# A nanobody against a Nitrospira PilZ domain protein

A leucine lies on a strand of the target, a PilZ domain-containing protein from Nitrospira, where side chains from all three of the nanobody's binding loops (CDRs) meet it. Around it, hydrophobic residues mix with charged ones. All structures and binding effects described here are computed, not measured.

Target sequence: MVPMAHGRNVSRVTVTADVILFSILTRESAEGTLVDISRKGVRLTTDQSFRRDQKLALNLTLPWDKPPIDVLLAAVKWARGNQIGVEFIDLEEDNQVLLNTFLQSCGKL

Starting nanobody: QVQLQESGGGLVQAGGSLRLSCAASGTISRINIRGWYRQAPGKEREFVATITRSGIANYADSVKGRFTISRDNAKNTVYLQMNSLKPEDTAVYYCAVIDFGSLWGGRFKDYWGQGTQVTVSS

The predicted pose of the binder on its target:
Amino acid sequence: MVPMAHGRNVSRVTVTADVILFSILTRESAEGTLVDISRKGVRLTTDQSFRRDQKLALNLTLPWDKPPIDVLLAAVKWARGNQIGVEFIDLEEDNQVLLNTFLQSCGKL
Amino acid sequence: QVQLQESGGGLVQAGGSLRLSCAASGTISRINIRGWYRQAPGKEREFVATITRSGIANYADSVKGRFTISRDNAKNTVYLQMNSLKPEDTAVYYCAVIDFGSLWGGRFKDYWGQGTQVTVSS
């Protein structure tokens, strides 16, 4: 069993989960699928095109029995084909606790 | 339902200032984003500014340095301070709310005000 973190570094957890994306600029929503997630961001697939530095809100429905995680503000860091990397900017305390708990449950393997 | 009421629009000369207000009533979840968008005649509605519940702001490039969005949680009100106004800022300004509380099995709730006219004369 290989830990998800190596030393002091936290690596990404591979997970398939539903994401709702909301573009702050256009006020359009889109659906996506998580590929991986860390405490700092997500990589996901989506049919909609996004640009670097585009601002989003995110709703992440992780594969467990707890409420979805809401990210109030995030930025697209890269886009390649139908994949984007998104960095969290505003993740409120309650949602940060949920995310940390999920990651911890995966990283203990 | 959420009701949004904009105020503070009007006629101002270029270089002047206006402060828009948007009071919200009704049920909004504790997790929301408030914002301002504008629409000039014959143009599409465009993003101006948003502010998260925790106070992090995001601005369109065309208004950065001139406009400031803020919020007063006690009054359930957001403000848009508009300085150094230009004729190009002439538009109807709309207050908006994105309400995440409805997302647990669905989509964002997206609420709009009726708009307030801002006219900047040269």

Numbering runs sequentially along each chain, without an antibody scheme, which makes that target leucine L72. Each trial mutates the best design so far and is compared with it.

## CDR2 beside target D90 and E92

The T52H variant is predicted to bind the target far worse. In the starting binder, T52 rests against target L72 and hydrogen-bonds to target D90. With histidine, no reliable binding arrangement emerges, so crowding by the larger ring is only a possible explanation.

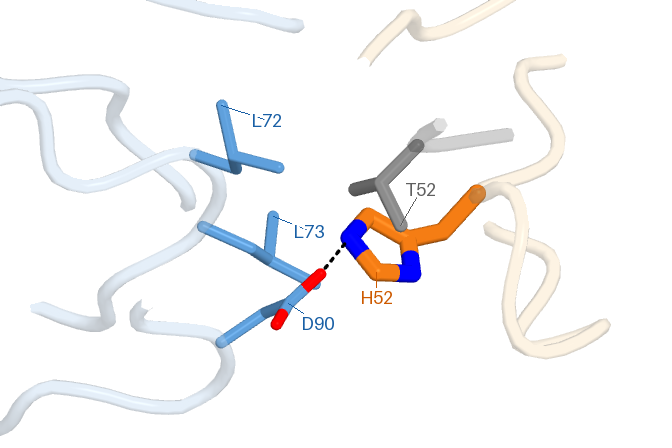
T52H is shown with the old side chain gray, the new one orange, and target L72, L73 and D90 blue. Only one of the repeated predictions is pictured each time, with dashes for its possible hydrogen bonds; the description keeps to bonds found in a majority of the models.

Introducing S54A is expected to lower binding. The binder's S54 also hydrogen-bonds to target D90, whereas alanine only grazes target D90 and E92. The missing hydroxyl probably accounts for the loss.

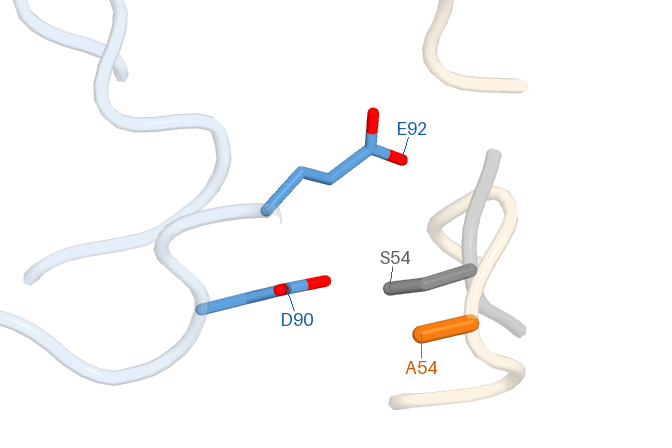
S54A is shown with target D90 and E92.

The predicted effect of T52N is to weaken binding greatly. Asparagine can form hydrogen bonds, but the variant has no dependable modelled complex. Polarity alone apparently cannot replace threonine's fit against target L72 and D90.

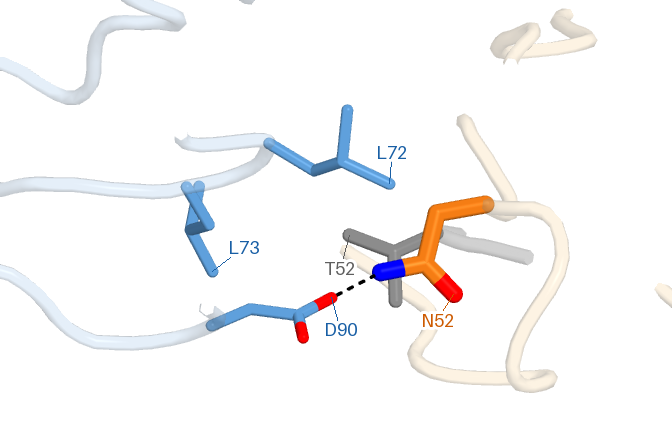
T52N is shown with target L72, L73 and D90.

The R53S variant is predicted to bind better and becomes the best design so far. The binder's R53 forms a salt bridge with target E92, while serine merely brushes target L72. Framework residue Y37 also loses its hydrogen bond to target R27. These contacts do not explain the gain, though a small side chain may sit more easily in this loop.

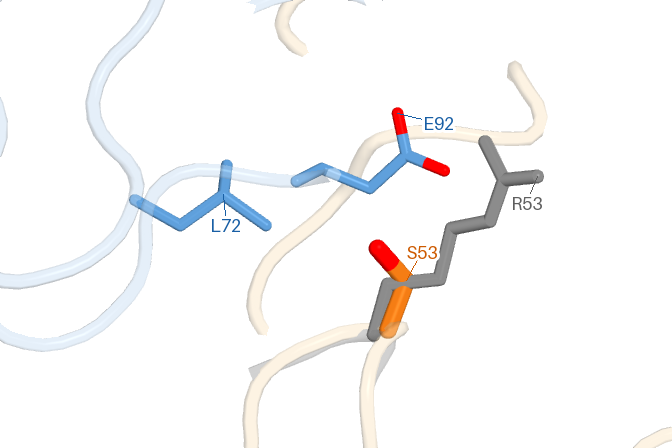
R53S is shown with target L72 and E92.

Introducing T52I is expected to lower binding sharply. Isoleucine branches like threonine and still lies against target L72 and D90, but it cannot hydrogen-bond to the aspartate. Elsewhere, target I24 gains contact with binder I33 and loses it with binder F47. Taken together, the replacements suggest that position 52 needs both compactness and a well-placed hydroxyl.

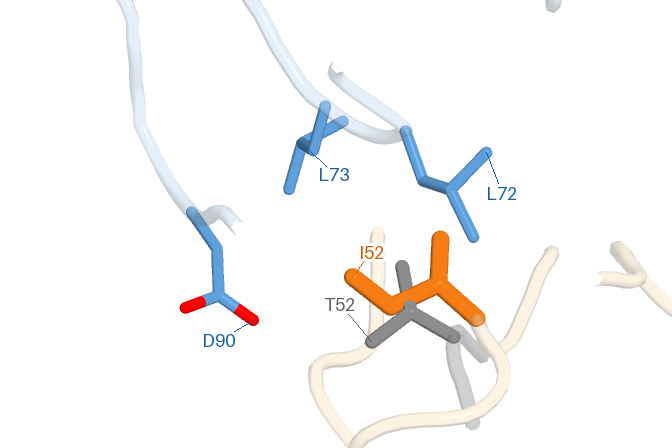
T52I is shown with target L72, L73 and D90.

## Loop positions near target N59 and E92

The computed effect of G106D is to leave binding much as it is, and glycine stays. The backbone of this CDR3 glycine hydrogen-bonds to target N59, whereas aspartate makes no lasting target contact. That bond appears dispensable.

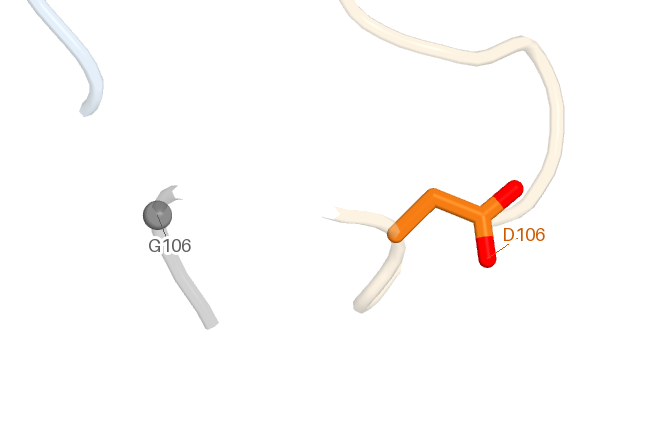
G106D is shown with the old binder overlaid on the new pose and no target residue near enough to draw.

The S53H variant is predicted to bind worse. Histidine trades serine's faint contact with target L72 for a hydrogen bond to target E92. Arginine and histidine both reach that glutamate and both trail serine, suggesting that their bulk costs more than the interaction repays.

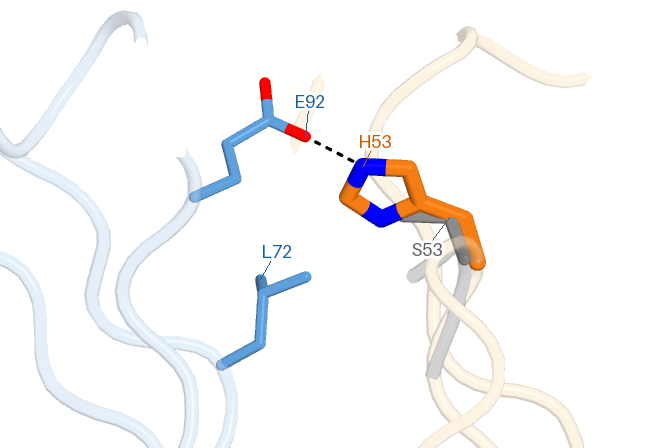
S53H is shown with target L72 and E92.

## CDR3 across the target's strands

Introducing F100R is expected to lower binding. The ring of binder F100 covers target A57, D70 and L72. Arginine keeps only D70, with which it forms a salt bridge. Charge pairing seems a poor exchange for burying the nonpolar alanine and leucine.

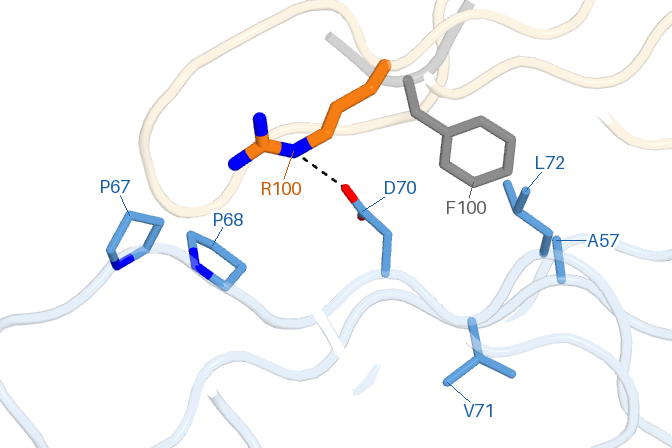
F100R is shown with target A57, P67, P68, D70, V71 and L72.

What F100Y does to predicted binding is weaken it. Tyrosine keeps phenylalanine's contacts and adds a hydrogen bond to the backbone of target L72, while binder Y37 regains its bond to target R27. The contacts leave the decline unexplained. One possibility is that stripping water from the hydroxyl costs more than its new bond returns.

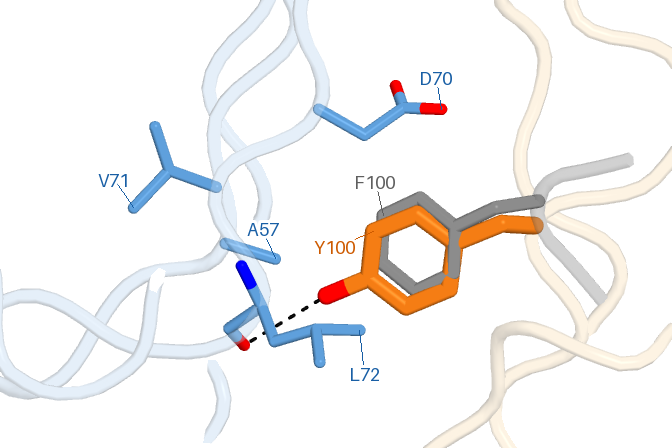
F100Y is shown with target A57, D70, V71 and L72.

The D110S variant is predicted to bind about as well and is not carried forward. The salt bridge from binder D110 to target R27 becomes a hydrogen bond from serine, so a neutral polar partner appears sufficient here.

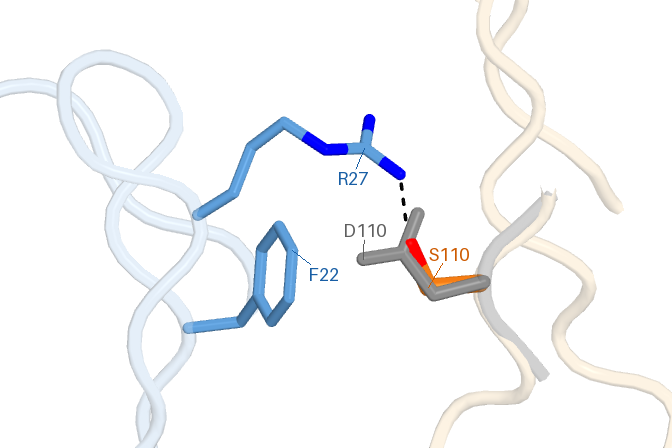
D110S is shown with target F22 and R27.

Introducing G106R is expected to leave binding about level, and glycine again stays. The backbone bond to target N59 gives way to a salt bridge with target D18 and contact with target I20, and binder Y37 recovers its bond to target R27. Restraining a long, flexible side chain may offset these additions.

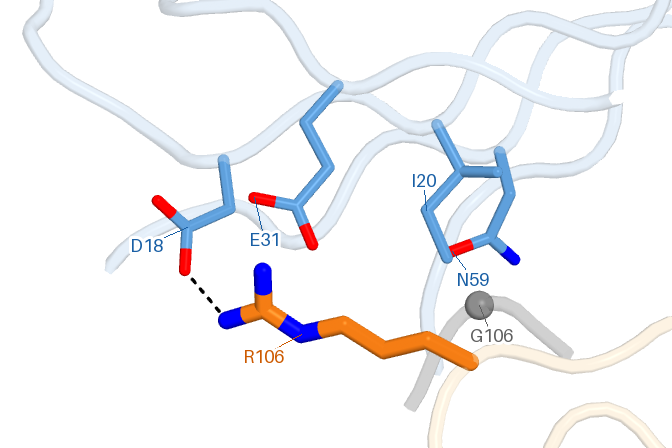
G106R is shown with target D18, I20, E31 and N59.

The predicted effect of A96E is to weaken binding severely. At the base of CDR3, A96 only just reaches target R27. Glutamate could in principle pair with that arginine, but no trustworthy pose results. There may be too little room for a larger, charged group.

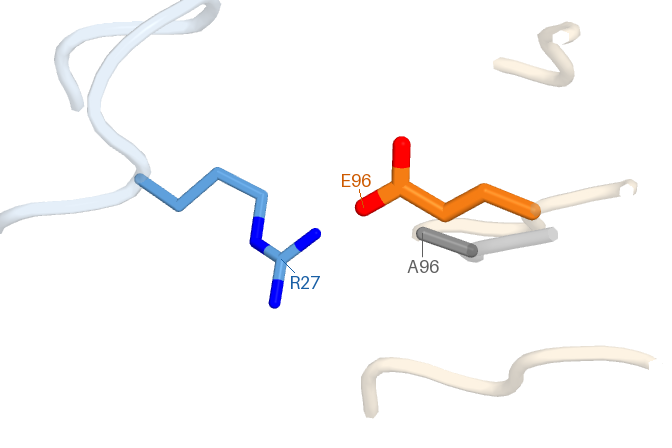
A96E is shown with target R27.

The G106I variant is predicted to bind about as well and is also set aside. Isoleucine loses glycine's backbone bond to target N59 and only skims target I20. Acidic, basic and hydrophobic replacements all fare alike, which suggests that this position contributes little.

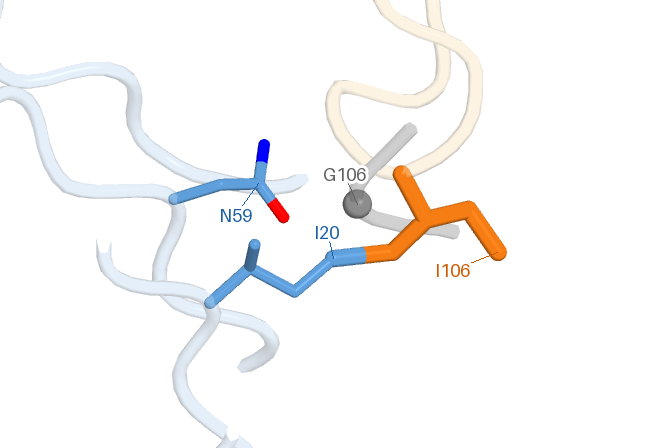
G106I is shown with target I20 and N59.

Introducing I98D is expected to lower binding greatly. The binder's I98 lies against target F22 and R27; aspartate still touches the ring and forms a salt bridge with the arginine. Meanwhile, binder I31 gains contact with target D70, and binder T52 loses its packing against target D90. The likely cost is burying a carboxylate beside an aromatic ring, where hydrocarbon is better suited.

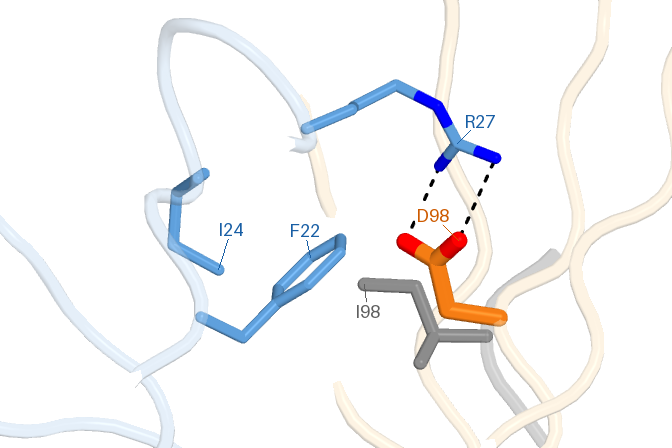
I98D is shown with target F22, I24 and R27.

## Aliphatic side chains at target L72 and F22

What I31L does to predicted binding is strengthen it, and the mutation joins R53S in the best design so far. Before the change, I31 in CDR1 contacts target L72; leucine keeps that contact and also lies against target E92. Moving the branch one carbon outward plausibly lets the same volume cover more of the target.

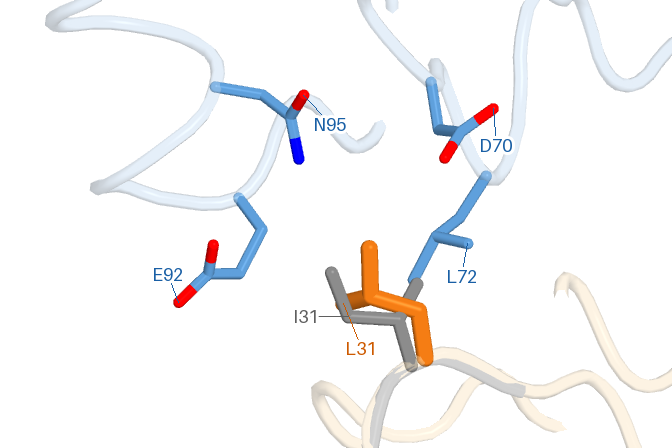
I31L is shown with target D70, L72, E92 and N95.

The I98L variant is predicted to bind better and is kept. Leucine retains isoleucine's contact with target F22 but leaves target R27. Elsewhere in CDR3, F100 gains contact with target V71, and F108 with target L58. Unlike aspartate, leucine keeps this position nonpolar, and its shape may let the loop settle more closely on the strands.

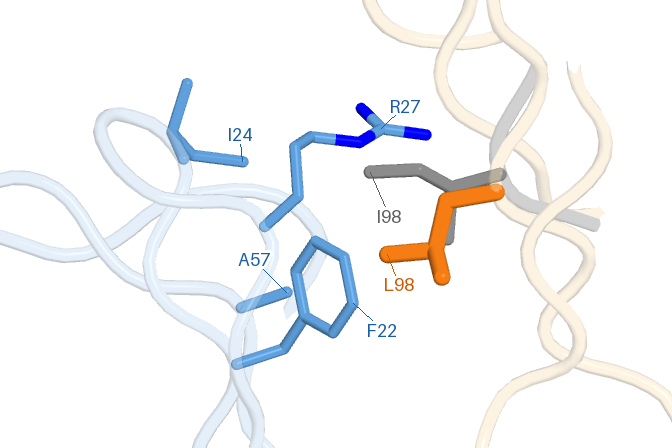
I98L is shown with target F22, I24, R27 and A57.

## The interface as a whole

The best design overall carries I31L, R53S and I98L. It is predicted to bind far better than the starting nanobody, and its interface is modelled with confidence.

Final nanobody: QVQLQESGGGLVQAGGSLRLSCAASGTISRLNIRGWYRQAPGKEREFVATITSSGIANYADSVKGRFTISRDNAKNTVYLQMNSLKPEDTAVYYCAVLDFGSLWGGRFKDYWGQGTQVTVSS

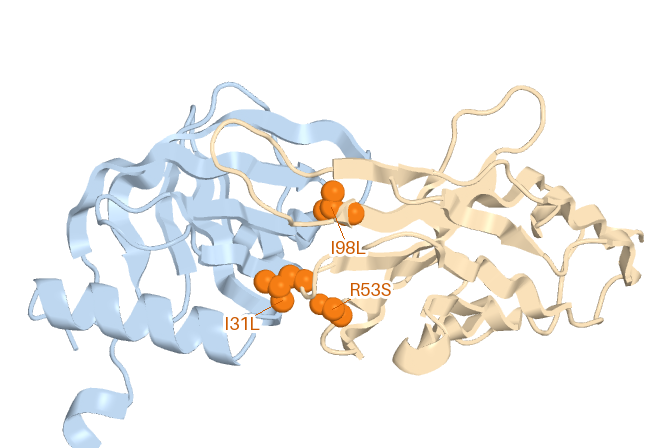
The final complex is shown with the target pale blue, the binder pale orange, and side chains that differ from the start as orange spheres.

The predictions favor nonpolar cover for the target's strands: leucine at binder position 31 against target L72, leucine at 98 against target F22, and phenylalanine at 100 over target A57, V71 and L72. Binder F108 extends this cover, and framework residues Y37 and F47 meet the target loop around I24, although no trial tests them.

At target D90, the predictions favor small hydroxyl-bearing side chains, the binder's T52 and S54, with a small serine between them at 53. Binder position 106 tolerates varied chemistry, and 110 accepts serine as well as aspartate.

They disfavor larger residues at binder positions 52 and 53, loss of the hydroxyl at 54, acids at 96 or 98, and arginine or tyrosine at 100. On this surface, a well-fitting shape is a better guide to predicted binding than an added salt bridge or hydrogen bond.